Scientist: The target is a MafI family immunity protein from an unclassified Rhizobium: MTEIERKISLLAQSFSGKVEQCQIDFAIEYIRYGESRLAFETLCEYICEANADMNLEDFKLILSISYSGFELDPLILIYLAKLVRDVPNSPSA

The starting binder is a nanobody: QVQLVETGGGLVQPGGSLRLSCTASGFTSSILAITWYRQAPGKQRELVAVIDIRYGTTNYTDSVRGRFTISRDNTKNMVYLQMNSLKPEDTAVYYCNVGDPNSWGQGTQVTVSS

Folding the sequences together gives this model.
């Protein structure tokens, strides 16, 4: 398992209970067929569809995967950023 | 939700060929990939072939690599699976999917038998 595949699997784990498990499993299956970019993009789309809140660590993981070679559509990245609930400058964080 | 119709299945002898077609209605611009799956009696549905819509890359399960070719008609929401050198173990109901594990068509039966 490559480092980028490990990161995608960790991301999927973080959204267990926030995104339907059948969707997570469906996206992650693509990794076994050499489509890790598709797995990552599909998982991110499901996160957006669910409006699943995330912590800063999750977002940093998404950025790490994206900049490692699976660059997301900027509009998707902007949408995901709005789901972060513990931004460092937030009084509630 | 996209509705899917698979066609082109049938009965064929070992070594023969078939071309499956997938038509999607309820089109959306958010389709990332189109995938063919198959399910043999008593088995779980398995991925056979995938085409990434944005990058045009294709991938296959090992048992069909070199025999099956997935392709897309760029002018229509149609995807094809060309199946050559068919074997009895390819016998299954074949399904296409557009990235929604909750939305499946009825599939098309492929039977490879002497």
């Amino acid at each position: 398992m490559t480092e980028i595949e490990r990161k995608i699997s960790l991301l999927a784990q973080s959204f267990s209970g926030k995104v339907e498990q059948c969707q997570i499993d469906f996206a992650i299956e693509y990794i076994r067929y050499g489509e890790s970019r598709l797995a990552f993009e599909t998982l991110c789309e499901y996160i957006c569809e669910a409006n699943a809140d995330m912590n800063l660590e999750d977002f940093k993981l998404i950025l790490s995967i994206s900049y490692s070679g699976f660059e997301l559509d900027p509009l998707i990245l902007i949408y995901l950023a709005k789901l972060v609930r513990d931004v460092p400058n937030s009084p509630s964080a | 939700q996209v509705q899917l119709v698979e066609t082109g299945g049938g009965l064929v002898q070992p070594g023969g060929s078939l071309r499956l077609s997938c038509t999607a209605s309820g089109f959306t611009s958010s389709i990332l990939a189109i995938t063919w799956y198959r399910q043999a009696p008593g088995k779980q549905r398995e991925l056979v072939a995938v085409i990434d819509i944005r990058y045009g890359t294709t991938n296959y399960t090992d048992s069909v690599r070199g025999r099956f070719t997935i392709s897309r008609d760029n002018t229509k929401n149609m995807v094809y699976l060309q199946m050559n050198s068919l074997k009895p173990e390819d016998t299954a109901v074949y399904y296409c999917n557009v990235g929604d594990p909750n939305s499946w068509g009825q599939g098309t039966q492929v039977t490879v038998s002497s």

Where do they meet?

Colleague: The structures and binding effects here all come from computation, not measurement. The site is mostly helical, with an aromatic and nonpolar patch (target Phe26, Tyr30, Tyr33, Leu38, Tyr46) and many acids (target Glu35, Glu41, Glu45, Glu49, Asp73). The nanobody uses all three CDR loops, plus framework Tyr37, Leu47 and Trp104. Numbering is sequential along each chain, not by an antibody scheme.

Scientist: Each trial edits the best binder so far, the parent. Y55N replaces a CDR2 tyrosine resting against target Arg37. Gain, loss, or wash?

Colleague: A large predicted loss. The variant has no reliable pose, so its contacts are unknown. The ring may help steady this parent against the arginine.

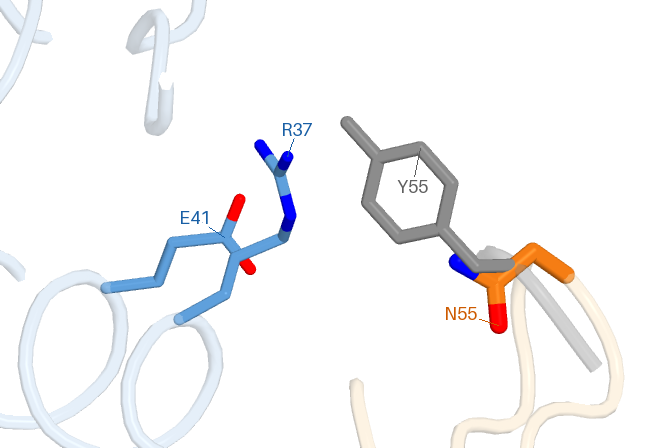
Y55N overlaid on the parent's pose near target Arg37 and Glu41, with the old side chain gray, the new orange and target residues blue. In every panel, a dashed line is a polar contact in that particular model; the text counts only contacts that most of the models share.

Scientist: In CDR3, Pro101 sits against target Cys22, Gln23 and Phe26, and Asn102 hydrogen-bonds to target Glu20. Does P101A+N102R reduce the binder's hold?

Colleague: Yes, the predicted hold is reduced. Alanine keeps the same neighbours and arginine forms a salt bridge with target Glu20, so the contacts don't explain it. Losing proline's rigidity is one possibility.

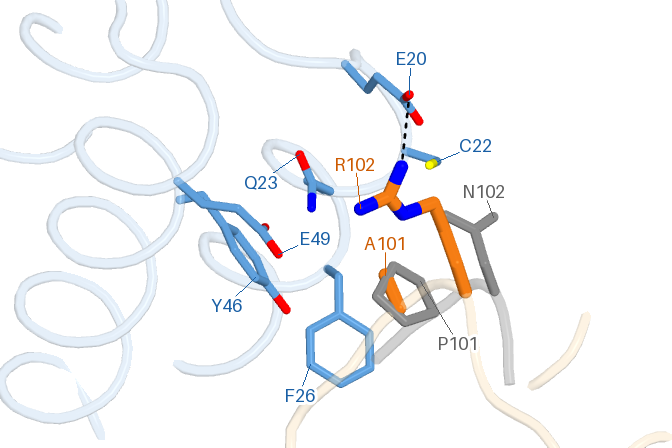
P101A+N102R with target Glu20, Cys22, Gln23 and Phe26.

Scientist: CDR2's Asn59 touches target Tyr33 and hydrogen-bonds to target Glu35, while CDR3's Asp100 grazes target Phe26 and Tyr46. Would N59D+D100W hurt the grip?

Colleague: Yes, predicted binding weakens sharply, and no dependable pose emerges. Aspartate may repel target Glu35, or tryptophan may not fit; the pair can't be separated.

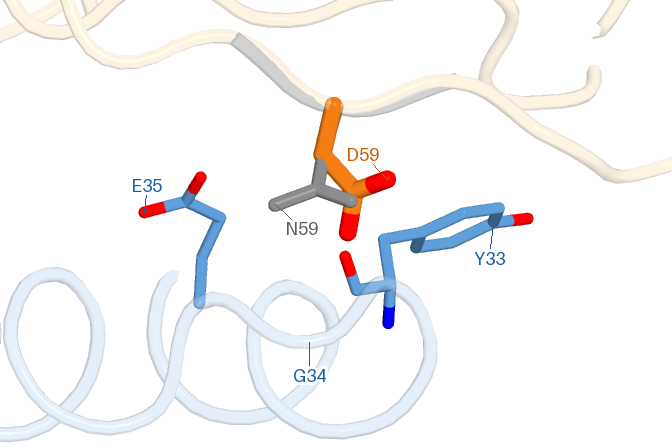
N59D overlaid on the parent's pose near target Tyr33, Gly34 and Glu35.

Scientist: Ser30 in CDR1 brushes target Glu45, and Arg54 in CDR2 has a salt bridge with target Glu41. Quick check on S30R+R54Y: gain, loss, or wash?

Colleague: A heavy computed loss, with no trustworthy placement. This parent may depend on that bridge, though either edit could be responsible.

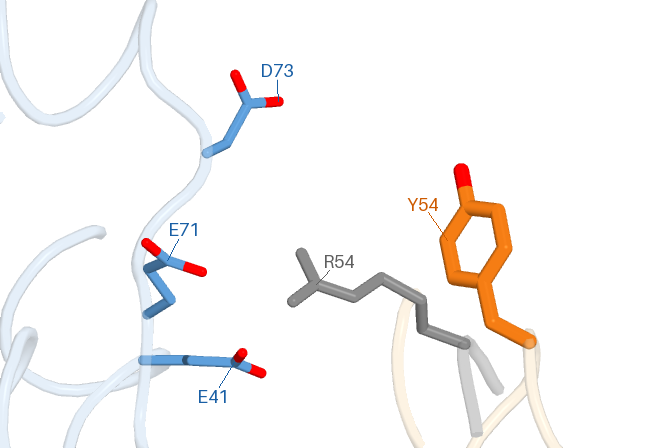
R54Y overlaid on the parent's pose near target Glu41, Glu71 and Asp73.

Scientist: CDR1's Thr35 just reaches target Tyr30, and binder Tyr55 leans on target Arg37. Does T35R+Y55W loosen the hold?

Colleague: Yes, the modelled hold is much looser. Arginine lies against target Phe26 and Tyr30, hydrogen-bonding to the former's backbone and to the latter, while tryptophan hardly meets target Arg37. Burying a charge among aromatics may cost more than those bonds repay.

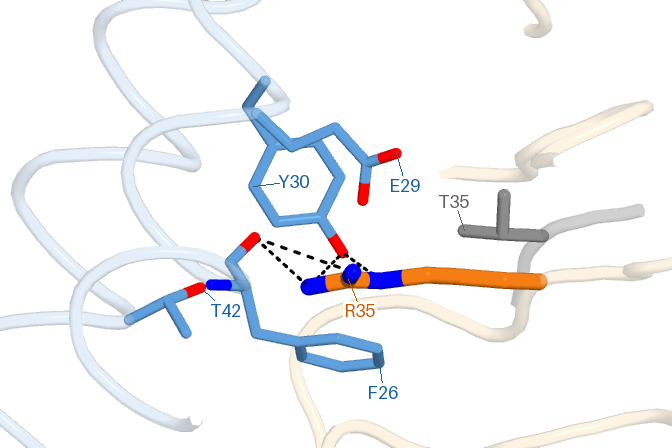
T35R with target Phe26, Glu29, Tyr30 and Thr42.

Scientist: Leu32 in CDR1 rests on target Glu41, and Asp52 in CDR2 sits near the like charges of target Glu35 and Glu41. Would L32P+D52K hurt the grip?

Colleague: Yes, it is expected to weaken binding. Lysine forms a salt bridge with target Glu35 and proline still meets target Glu41, but binder Arg54 loses its bridge and binder Asn97 leaves target Phe26. Proline might distort CDR1.

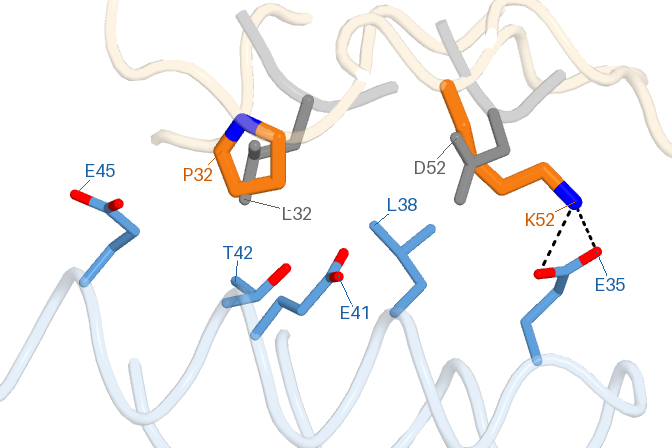
L32P+D52K with target Glu35, Leu38 and Glu41.

Scientist: And L32P+D52T, replacing the same two residues beside those target glutamates: gain, loss, or wash?

Colleague: A predicted loss. Proline now lies against target Leu38, and threonine only skims target Glu35. Both pairs remove an apparent repulsion yet lose, which casts suspicion on the shared proline.

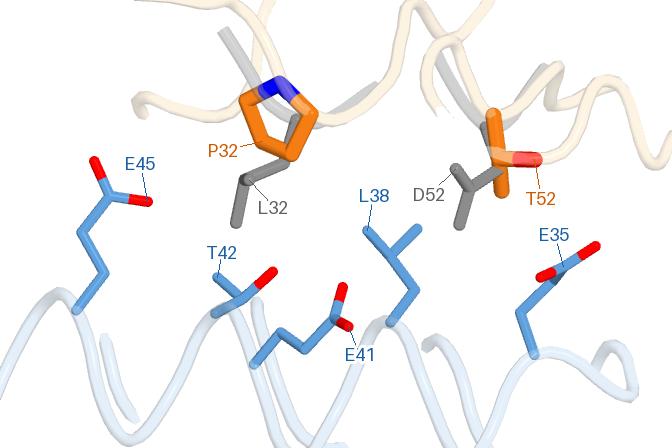
L32P+D52T with target Glu35, Leu38 and Glu41.

Scientist: Does D52K alone, replacing the acid near target Glu35 and Glu41, reduce the hold?

Colleague: No, the predicted hold becomes firmer, and this becomes the parent. Lysine makes a salt bridge with target Glu35, and binder Leu32 gains target Leu38, although binder Arg54 and Tyr55 let go of target Glu41 and Arg37. Turning repulsion into attraction probably drives the gain. The comparison also identifies L32P as the liability in L32P+D52K.

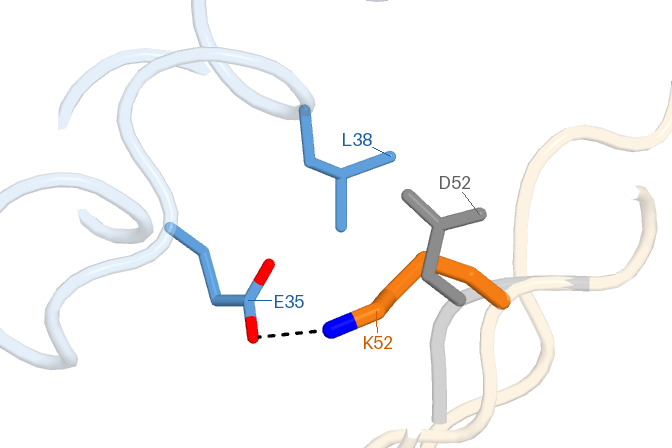
D52K with target Glu35 and Leu38.

Scientist: In CDR3, Asn97 contacts target Phe26, and Gly99's backbone hydrogen-bonds to target Tyr46. Would N97Q+G99V hurt the grip?

Colleague: Yes, severely in the prediction, leaving no credible pose. Both edits add bulk, and the loop may need glycine's small size or backbone freedom.

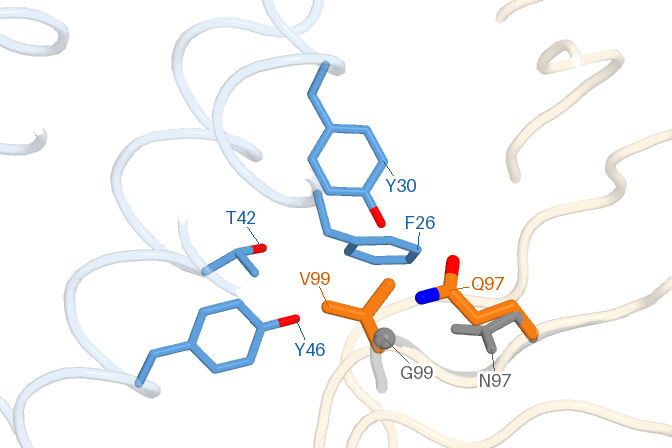
N97Q+G99V overlaid on the parent's pose near target Phe26, Tyr30, Thr42 and Tyr46.

Scientist: Binder Leu32 now touches target Leu38, Glu41, Thr42 and Glu45. Binder Asn59 hydrogen-bonds to target Glu35 and the backbone of target Tyr33. Is L32F+N59T a gain, loss, or wash?

Colleague: A computed loss. Phenylalanine misses target Leu38, and threonine keeps only the glutamate contact. Those losses may outweigh a new hydrogen bond from binder Ser29 to target Glu49.

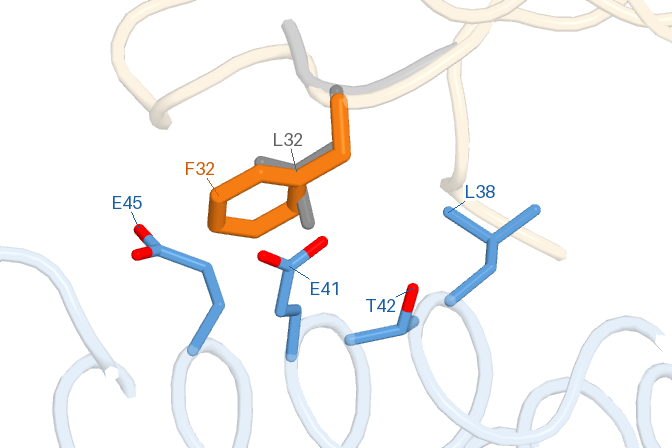
L32F with target Leu38, Glu41, Thr42 and Glu45.

Scientist: Does P101W, replacing the proline against target Cys22, Gln23 and Phe26, reduce the hold?

Colleague: Yes, the predicted hold drops greatly, and the binder can't be placed with confidence. Tryptophan is probably too large for that spot, or changes the loop's shape.

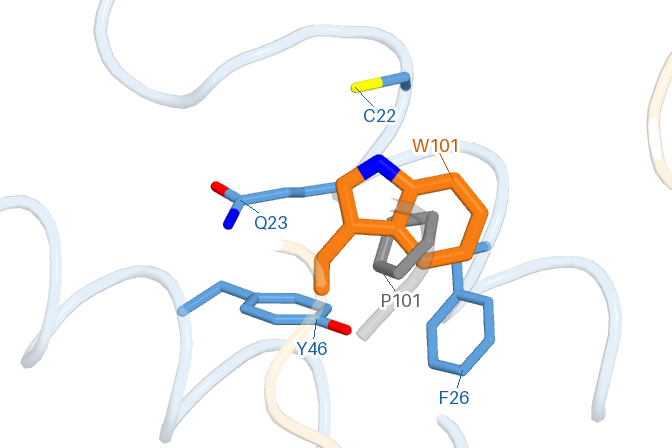
P101W with target Cys22, Gln23, Phe26 and Tyr46.

Scientist: Binder Ser30 grazes target Glu45, and binder Tyr55 now has no steady partner. Would S30R+Y55D hurt the grip?

Colleague: No, it is predicted to improve it, and both edits carry forward. Arginine forms a salt bridge with target Asp73, while aspartate makes no lasting contact. Binder Ser29 hydrogen-bonds to target Glu49, and binder Arg54 settles against target Arg37. The bridge is a tempting explanation, but this pair doesn't isolate it.

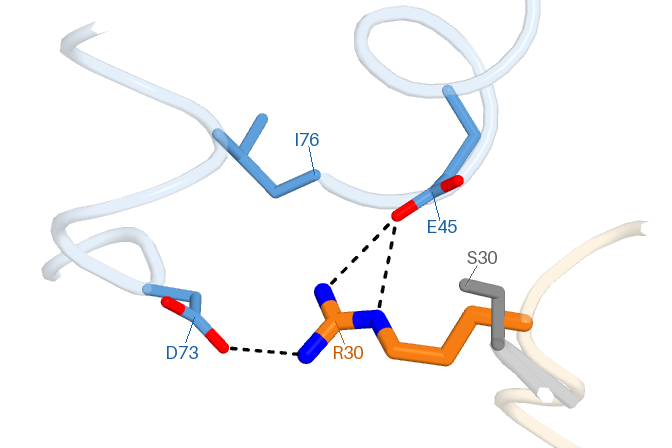
S30R with target Glu45, Asp73 and Ile76.

Scientist: In this parent, binder Leu32 rests on target Glu41. Quick check on L32Y: gain, loss, or wash?

Colleague: A predicted wash, so leucine stays. Tyrosine keeps that contact and hydrogen-bonds to target Glu45, as does the backbone of binder Arg30. The new bonds may merely replace bonds to water.

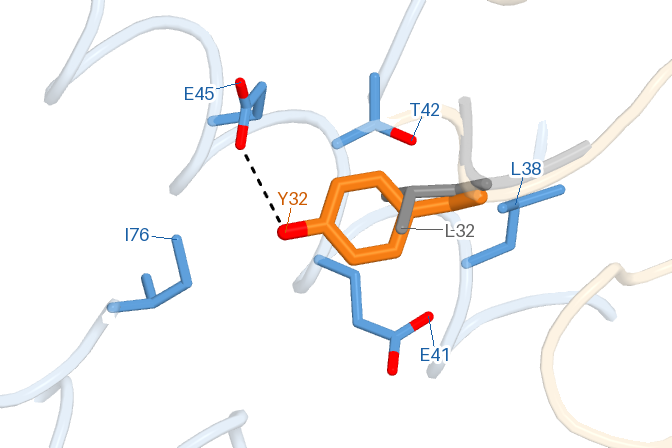
L32Y with target Leu38, Glu41 and Glu45.

Scientist: R30S takes away the arginine paired with target Asp73. Does that reduce the hold?

Colleague: No, the computed hold is about the same, and the parent keeps arginine. Serine hydrogen-bonds to target Glu45 instead. The bridge therefore looks dispensable, and Y55D may have contributed to the earlier gain in a way direct contacts don't explain.

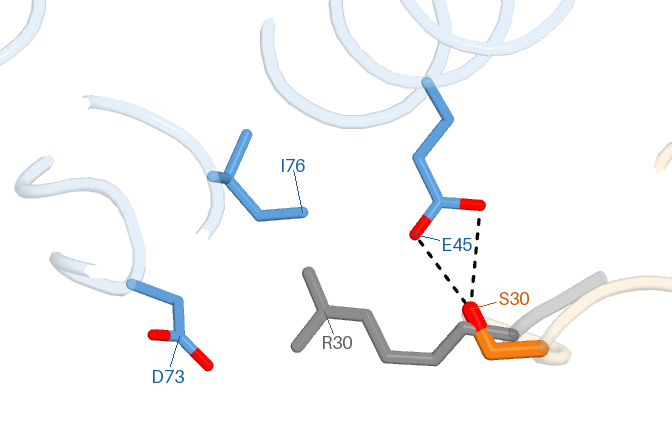
R30S with target Glu45, Asp73 and Ile76.

Scientist: With binder Arg30 on target Asp73 and binder Leu32 on target Glu41, would R30D+L32I hurt the grip?

Colleague: Yes, modelled binding weakens. Aspartate lands near target Glu45, and isoleucine touches target Leu38, Glu41 and Thr42. Binder Ser29 and Arg54 lose their recently gained contacts. Since serine is tolerated at position 30, repulsion seems likelier than the missing bridge, though isoleucine may contribute.

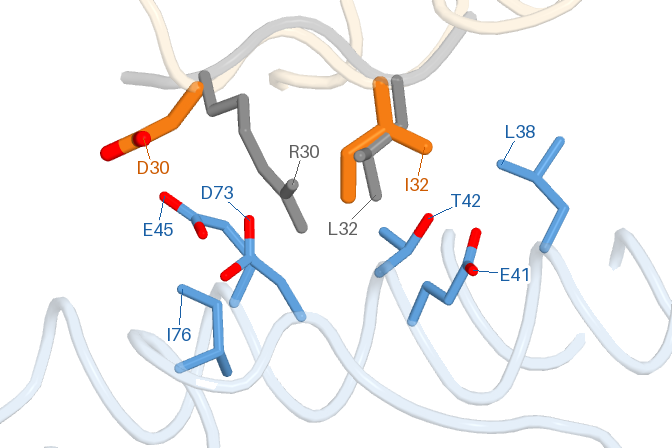
R30D+L32I with target Leu38, Glu41, Thr42, Glu45 and Asp73.

Scientist: Binder Lys52 pairs with target Glu35, and binder Arg54 lies against the like-charged target Arg37. Is K52H+R54K a gain, loss, or wash?

Colleague: A predicted gain, giving a new parent. Histidine hydrogen-bonds to target Glu35, and binder Lys54 has no steady partner. Target Tyr33 gains a hydrogen bond with binder Leu47's backbone and loses touch with binder Thr61. Easing repulsion at target Arg37 may help, but neither edit is tested alone.

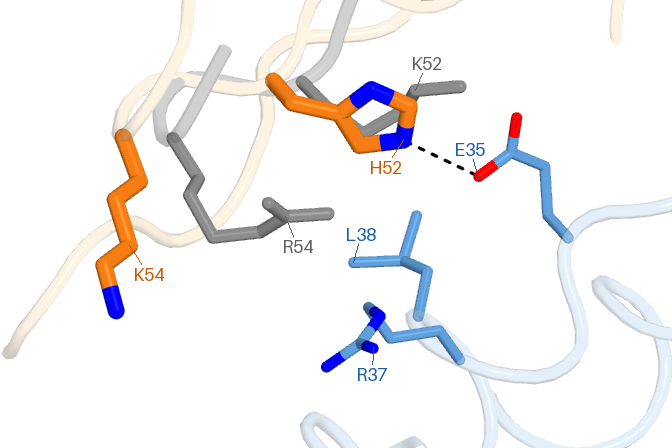
K52H+R54K with target Glu35, Arg37 and Leu38.

Scientist: Binder Asn59 still bonds to target Glu35 and the target Tyr33 backbone, while binder Asn102 only brushes target Cys22. Does N59L+N102Y reduce the hold?

Colleague: Yes, the expected hold is reduced. Leucine touches target Glu35 but makes neither hydrogen bond. Tyrosine bonds to target Glu20 and meets target Cys22 and Gln23, which apparently fails to compensate.

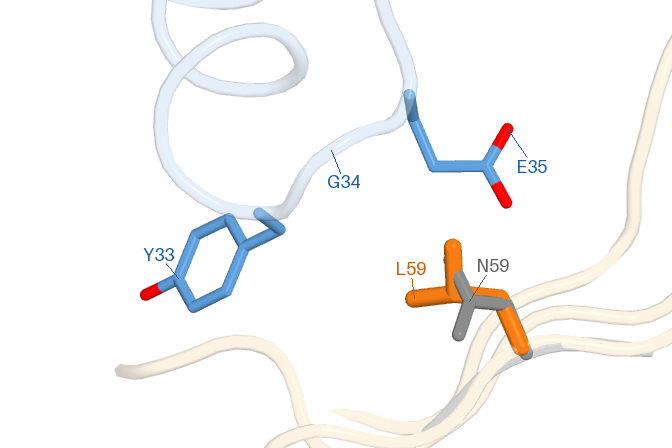
N59L with target Tyr33, Gly34 and Glu35.

Scientist: Would P101G, exchanging the ring against target Cys22, Gln23 and Phe26 for glycine, hurt the grip?

Colleague: Yes, it is predicted to weaken binding. Glycine only skims target Phe26 and Tyr46. Together with the alanine and tryptophan variants, this suggests proline offers both a suitable size and useful stiffness.

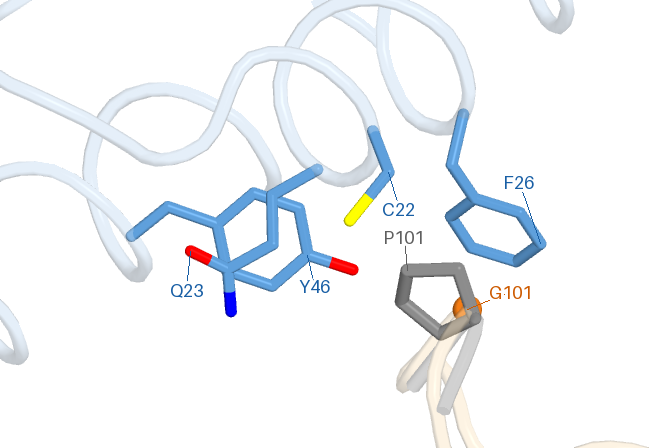
P101G with target Cys22, Gln23, Phe26 and Tyr46.

Scientist: Binder Leu32 lies against target Leu38, Glu41 and Glu45, and binder Asn59 has its bonds to target Tyr33 and Glu35. L32K+N59Y: gain, loss, or wash?

Colleague: A large computed loss. Lysine scarcely reaches leucine's partners, and tyrosine touches asparagine's without hydrogen-bonding. Binder Arg30 also leaves target Asp73, and binder Val50 leaves target Glu35. A complementary charge apparently can't make up for lost packing and hydrogen bonds.

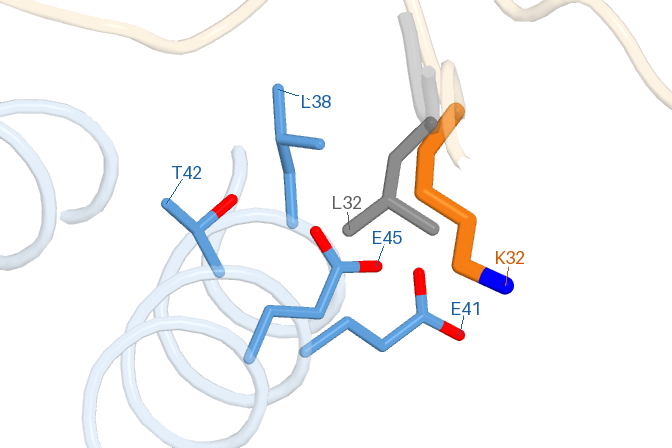
L32K with target Leu38, Glu41, Thr42 and Glu45.

Scientist: Which design comes out best overall?

Colleague: Relative to the start it carries S30R+D52H+R54K+Y55D, and it is predicted to bind far better, with a confidently modelled interface: QVQLVETGGGLVQPGGSLRLSCTASGFTSRILAITWYRQAPGKQRELVAVIHIKDGTTNYTDSVRGRFTISRDNTKNMVYLQMNSLKPEDTAVYYCNVGDPNSWGQGTQVTVSS

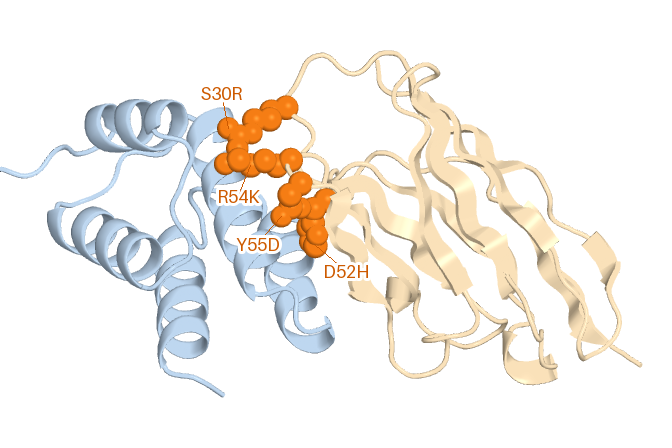
The final complex, with the target pale blue, the binder pale orange and side chains that differ from the start as orange spheres.

Scientist: So what does this target want from a binder?

Colleague: The predictions favor close packing on its aromatic patch. Binder Tyr37, Trp104 and Pro101 cover target Phe26, binder Leu47 covers target Tyr30 and Tyr33, and binder Gly99's backbone bonds to target Tyr46. The framework contacts are untested, but every variant replacing that proline or glycine fares worse.

Around target Glu35, they favor histidine or lysine at binder position 52, and asparagine at 59, which also bonds to the target backbone, although 59 is only edited in pairs. Binder position 32 suits leucine or tyrosine, and 30 accepts arginine or serine. With Asp52 replaced, binder positions 54 and 55 need no direct contact.

They argue against proline at binder position 32 and, less directly, against acids facing the target's glutamates, a charge buried among its aromatics, and extra bulk in CDR3. An added salt bridge or hydrogen bond does not by itself promise better predicted binding.